# Nanobody designs against tRNA (guanine-N(7)-)-methyltransferase

Target, tRNA (guanine-N(7)-)-methyltransferase: MSSHPPIRSYVLRQGYFSNAQRHAYESLLPRYGIPLTEEPVDLDSIFGRTAPGILEIGSGMGETTAEIARQHPEKDFIAIEVHAPGIGSLLGQIEKHRLTNLRIIPHDAKLVLQQMFTSESLDGIHIFFPDPWPKARHHKRRLIQPDFVSLLCDRLKPGGYLHIATDWEDYATHILHVLRSEERFVNTAVDYAARPAYRPLTKFEQRGMKLGHTIRDIIFTRTA

Starting nanobody (numbered sequentially, not by an antibody scheme): EVQLVESGGGLVQPGRSLTLSCAASGFTFSKYLMGWYRQAPGKQRELVAAITVLITNYADSVKGRFTISRDNAKNSIYLQMNSLRPEDTALYYCARILSVSGSGDSNVWGQGTQVTVSS

All structures and effects on binding were computed, not measured.

## 1. Ile55Leu

With Ile55Leu in CDR2, predicted binding was far weaker than for the starting design. Ile55 had packed against target Tyr161, Tyr198 and Ile219, whereas the leucine design could not be placed reliably on the target. The two side chains are similarly hydrophobic but branch at different carbons, which suggests that this patch selects for shape.

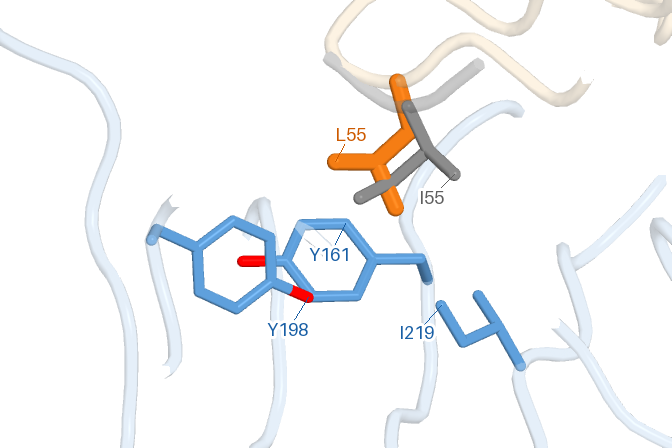
Ile55Leu beside target Tyr161, Tyr198 and Ile219, with the old side chain gray, the new one orange and target residues blue. In every panel, a dashed line is a polar contact in that particular model; the text goes by what most predictions agree on, which may be fewer bonds.

## 2. Leu33Tyr

Leu33Tyr in CDR1 made the nanobody much less likely to bind, by the model. Leu33 had rested on target Thr188 and Thr221, and with tyrosine no convincing complex emerged. The space between the threonines may fit leucine closely and leave too little room for an aromatic ring.

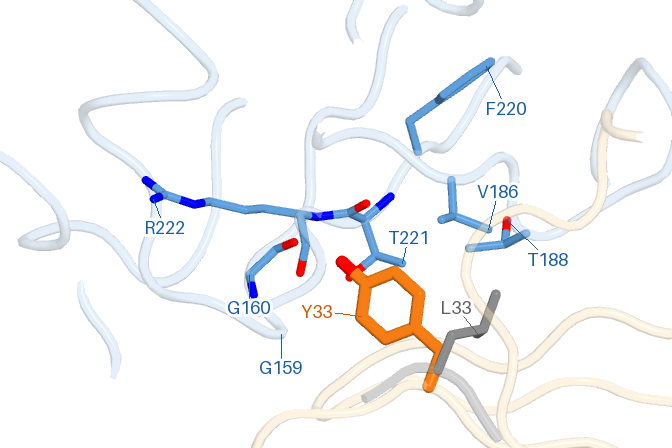
Leu33Tyr overlaid on the earlier design's pose, near target Val186, Thr188 and Thr221.

## 3. Val53Asn

Val53Asn in CDR2 was expected to enhance affinity, and this design became the running best. Valine had made no consistent contact with the target, while asparagine just grazed target Gly159. A polar amide may suit the exposed backbone of this glycine-rich stretch better than a hydrocarbon does, although so light a contact only partly explains the gain.

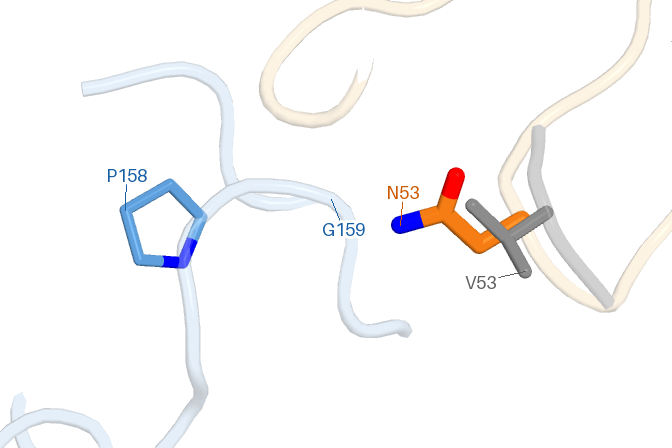
Val53Asn with target Pro158 and Gly159.

## 4. Leu98Tyr

Predicted binding weakened when Leu98Tyr was introduced into CDR3 of the running best. Leu98 had packed against target Thr223. Tyrosine gave up that contact and only brushed target Val186, so the rigid ring apparently could not settle where leucine had.

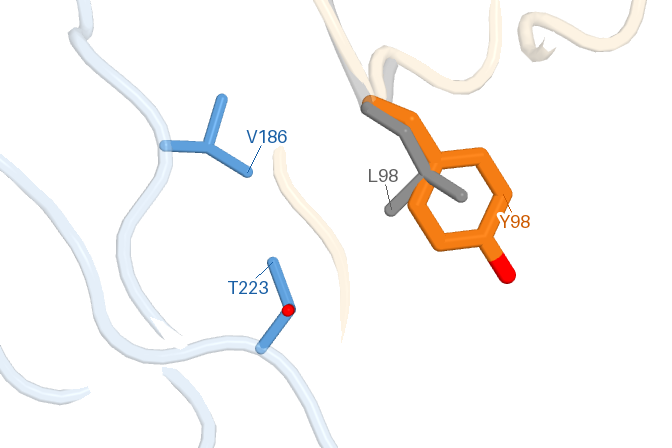
Leu98Tyr with target Val186 and Thr223.

## 5. Asn57Tyr

The CDR2 replacement Asn57Tyr was expected to reduce affinity sharply. Asn57 had formed a hydrogen bond to the backbone of target Thr188, and the model found no dependable binding arrangement for the tyrosine design. Tyrosine can also form hydrogen bonds, but its hydroxyl lies much farther from the main chain and probably could not stand in for the short amide.

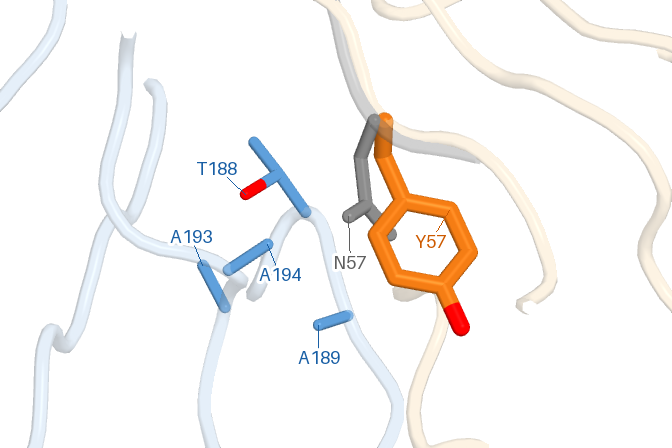
Asn57Tyr superimposed on the earlier design's pose, with target Thr188, Ala189, Ala193 and Ala194.

## 6. Asn57Met

Asn57Met gave far weaker predicted binding than the running best. Methionine lay against target Thr188 but lacked the hydrogen bond to its backbone. Elsewhere, nanobody Thr52 lost its packing with target Thr221, and nanobody Val100 lost contact with target Val190. Together with the tyrosine result, this suggests that the Asn57 hydrogen bond helped to align the wider interface.

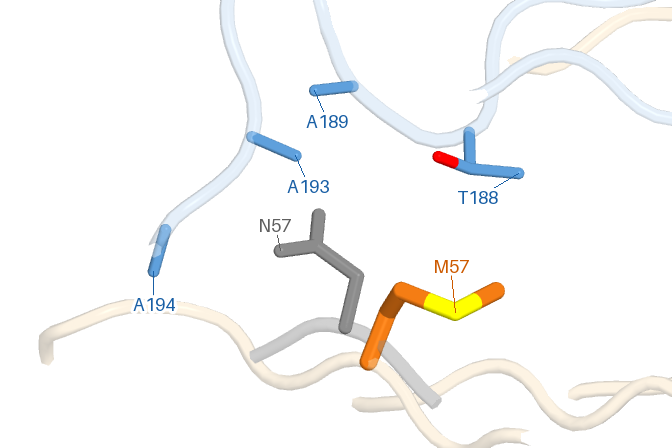
Asn57Met with target Thr188, Ala189, Ala193 and Ala194.

## 7. Leu33Ser

By the model, the Leu33Ser design was far less likely to bind. Where Leu33 had packed on target Thr188 and Thr221, the small, polar serine left the nanobody without a well-defined position on the target. Since both a larger and a smaller residue fared poorly, the site seems to call for a nonpolar side chain of about leucine's size.

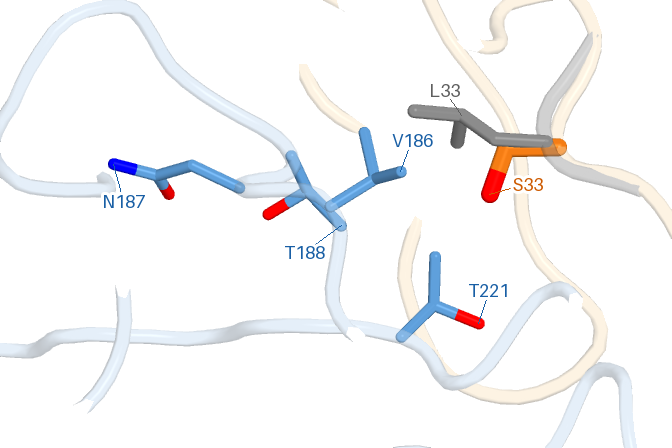
Leu33Ser overlaid on the earlier design's pose, with target Val186, Asn187, Thr188 and Thr221.

## 8. Val100Leu

Val100Leu in CDR3 was expected to reduce affinity. Valine had packed on target Ala189 and Val190. Leucine kept the Ala189 contact but left Val190 for target Asn187 and Thr188. The longer hydrocarbon thus met more polar residues without being able to hydrogen-bond to them, which may have made this a poor exchange.

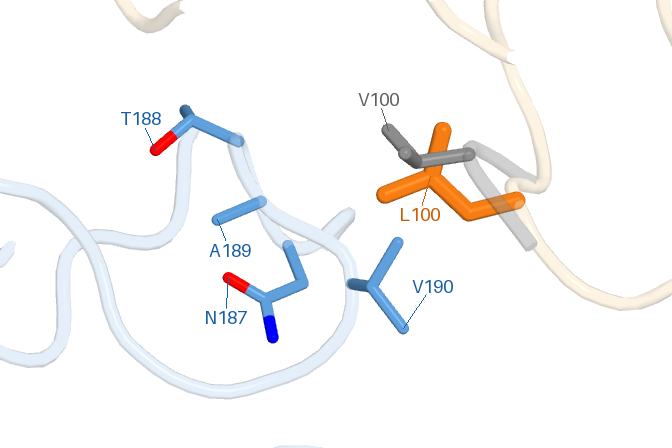
Val100Leu with target Asn187, Thr188, Ala189 and Val190.

## 9. Ile55Lys

Ile55Lys greatly weakened predicted binding. The isoleucine had sat against target Tyr161, Tyr198 and Ile219, but the model could not settle on a complex for the lysine design. Lysine lacks isoleucine's compact, branched shape, and burying its charge in this largely hydrophobic patch would probably be costly as well.

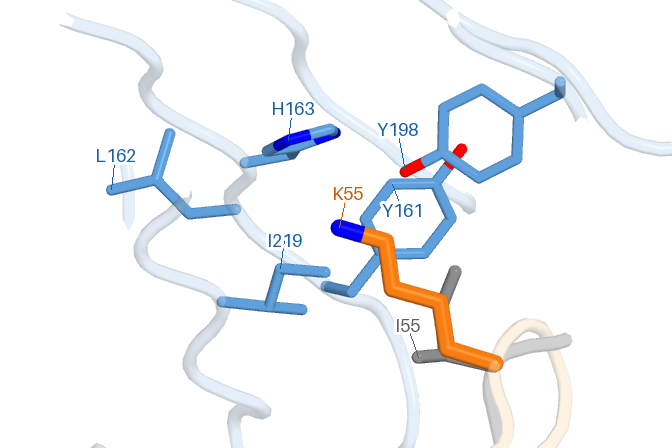
Ile55Lys placed on the earlier design's pose, with target Tyr161, Leu162, His163, Tyr198 and Ile219.

## 10. Val100Thr

With Val100Thr, predicted binding was far stronger, and the replacement joined Val53Asn in the running best. Threonine kept valine's packing on target Ala189 and no longer packed on Val190, but it formed hydrogen bonds to the backbone of target Asn187 and Ala189. It has nearly the shape of valine, with a hydroxyl in place of one methyl group. The gain most likely came from satisfying backbone groups of this target loop without adding bulk.

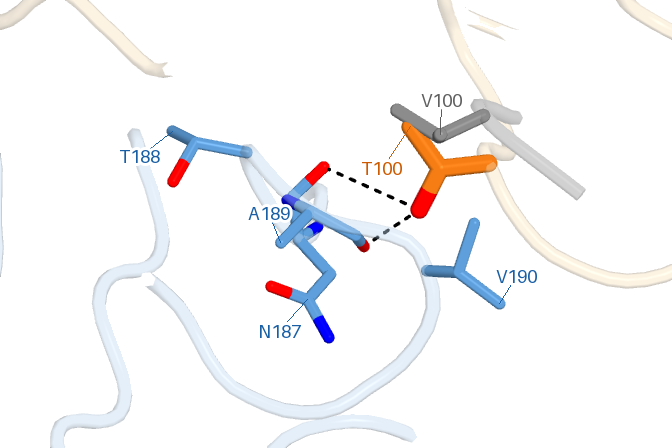
Val100Thr with target Asn187, Thr188, Ala189 and Val190.

## 11. Lys31Arg

Lys31Arg in CDR1 left predicted binding essentially unchanged, and the running best kept its lysine. Both residues packed against target Pro158. Each is long and positively charged, and arginine's guanidinium group found no new partner, so the two appeared interchangeable here.

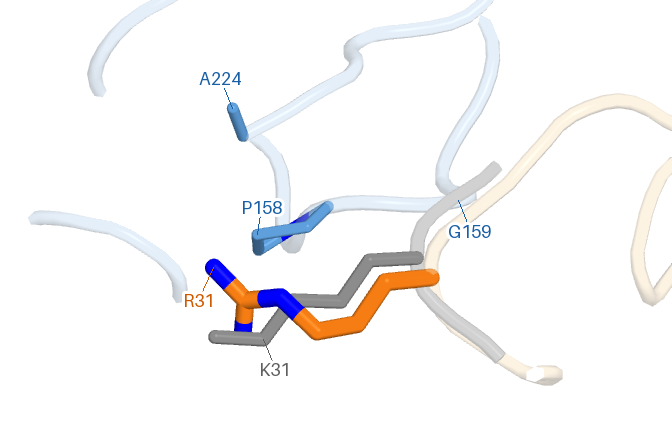
Lys31Arg with target Pro158, Gly159 and Ala224.

## 12. Thr100Met

The model rated Thr100Met less likely to bind than the running best. Methionine spread over target Asn187, Thr188 and Ala189, but threonine's hydrogen bonds to the backbone were gone. Nanobody Asn57 also lost its packing on target Ala193. As with leucine at this position, a longer nonpolar side chain seemed a poor match for a loop that offered polar backbone groups.

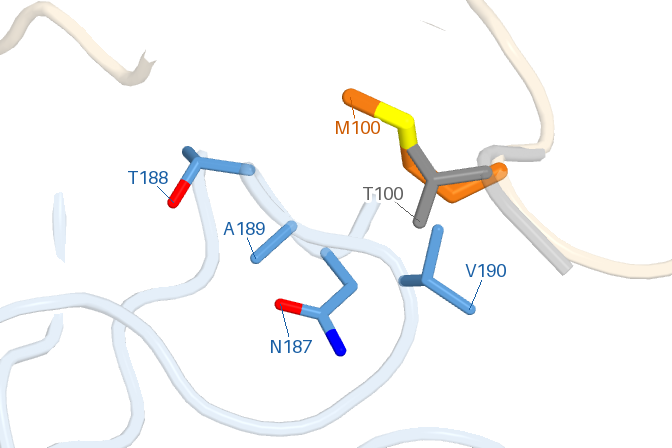
Thr100Met with target Asn187, Thr188, Ala189 and Val190.

## 13. Ala50Leu

Ala50Leu in CDR2 was expected to reduce affinity. Alanine had only skimmed target Thr188, and leucine packed against it. However, nanobody Leu33 lost its own contact with that threonine, while nanobody Asn57 and Thr100 stopped packing on target Ala193 and Ala189, respectively. The added bulk probably crowded its neighbors and nudged the target loop away from them.

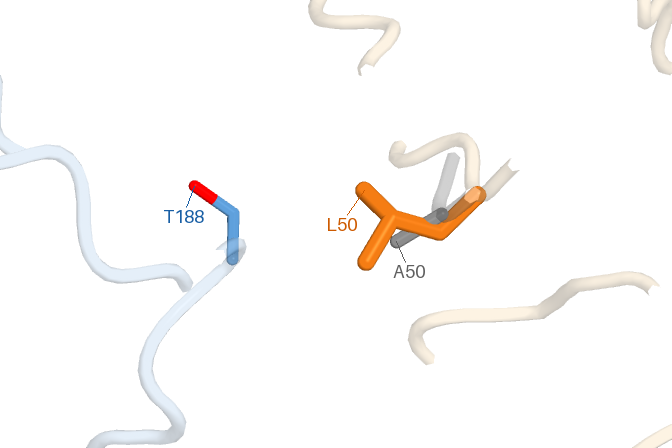
Ala50Leu with target Thr188.

## 14. Ile55Phe

Predicted binding was much weaker with Ile55Phe. The phenyl ring still reached target Ile219, but it lay on Thr188 and Pro196 instead of the target's Tyr161 and Tyr198. It apparently did not fit the space beside the tyrosines. With leucine and phenylalanine both disfavored, hydrophobicity alone seemed insufficient at position 55.

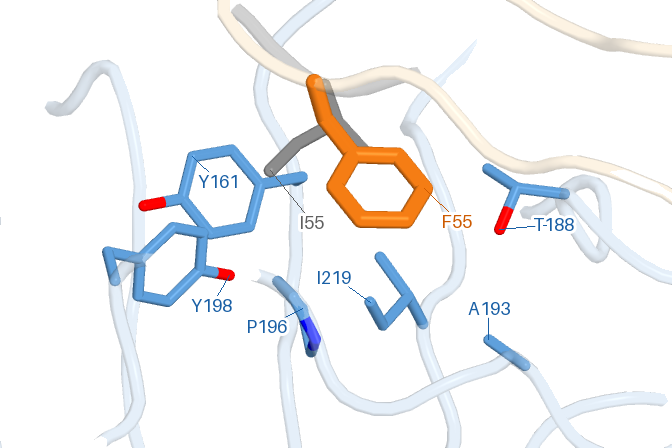
Ile55Phe with target Tyr161, Thr188, Pro196, Tyr198 and Ile219.

## 15. Phe29Ile

Phe29Ile in CDR1 made the design more likely to bind, by the model, and was carried forward. Neither residue at position 29 made lasting contact with the target. Nearby, however, nanobody Lys31 gained a backbone-to-backbone hydrogen bond with target Ala224, and both Lys31 and its neighbor Tyr32 now packed on that alanine. Packing was lost between nanobody Leu54 and target Asp123, and between nanobody Asn57 and target Ala193. The effect was presumably indirect: this position usually supports CDR1 from within, and a smaller side chain may have let the loop shift toward the target's C-terminus.

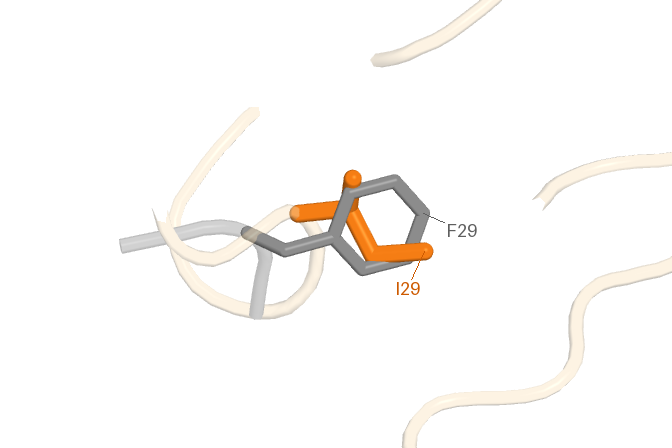
Phe29Ile, with no target residue close enough to be drawn.

## The final design

The best design overall was Phe29Ile + Val53Asn + Val100Thr. Its predicted binding was far stronger than that of the starting nanobody, and its interface was modelled with confidence.

Final sequence: EVQLVESGGGLVQPGRSLTLSCAASGFTISKYLMGWYRQAPGKQRELVAAITNLITNYADSVKGRFTISRDNAKNSIYLQMNSLRPEDTALYYCARILSTSGSGDSNVWGQGTQVTVSS

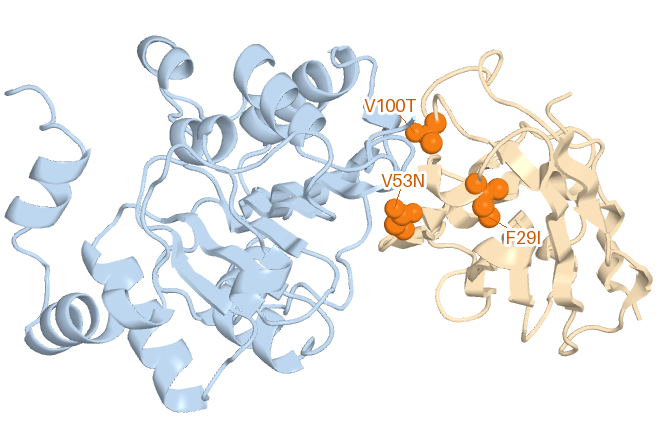
The whole final complex, with the target pale blue, the nanobody pale orange and the side chains that differ from the start as orange spheres.

## What the target wants from a binder

The predictions favored closely fitted aliphatic side chains at nanobody positions 55 and 33. Ile55 sat on target Tyr161, Tyr198 and Ile219, and Leu33 on target Val186, Thr188 and Thr221. Every replacement tried at either position greatly weakened predicted binding. Nanobody Leu98 added packing on target Thr223, where it was preferred to tyrosine.

Opposite exposed target backbone, the model preferred short polar side chains. Nanobody Asn57 hydrogen-bonded to target Thr188, and nanobody Thr100 to target Asn187 and Ala189. In the final complex, nanobody Asn53 also bonded to the backbone of target Pro158 and, through its own backbone, to Gly159. Nanobody Thr52, which was never varied, bonded to target Gly159 and Thr221.

Around these contacts, the predictions favored a small residue at nanobody position 50 and isoleucine over phenylalanine at 29, and they accepted either lysine or arginine at 31. They argued against aromatic rings at 33, 55, 57 and 98, serine at 33, and lysine or even leucine at 55. Long nonpolar side chains at 57 and 100 were also disfavored, probably because their packing could not make up for hydrogen bonds to the target's backbone.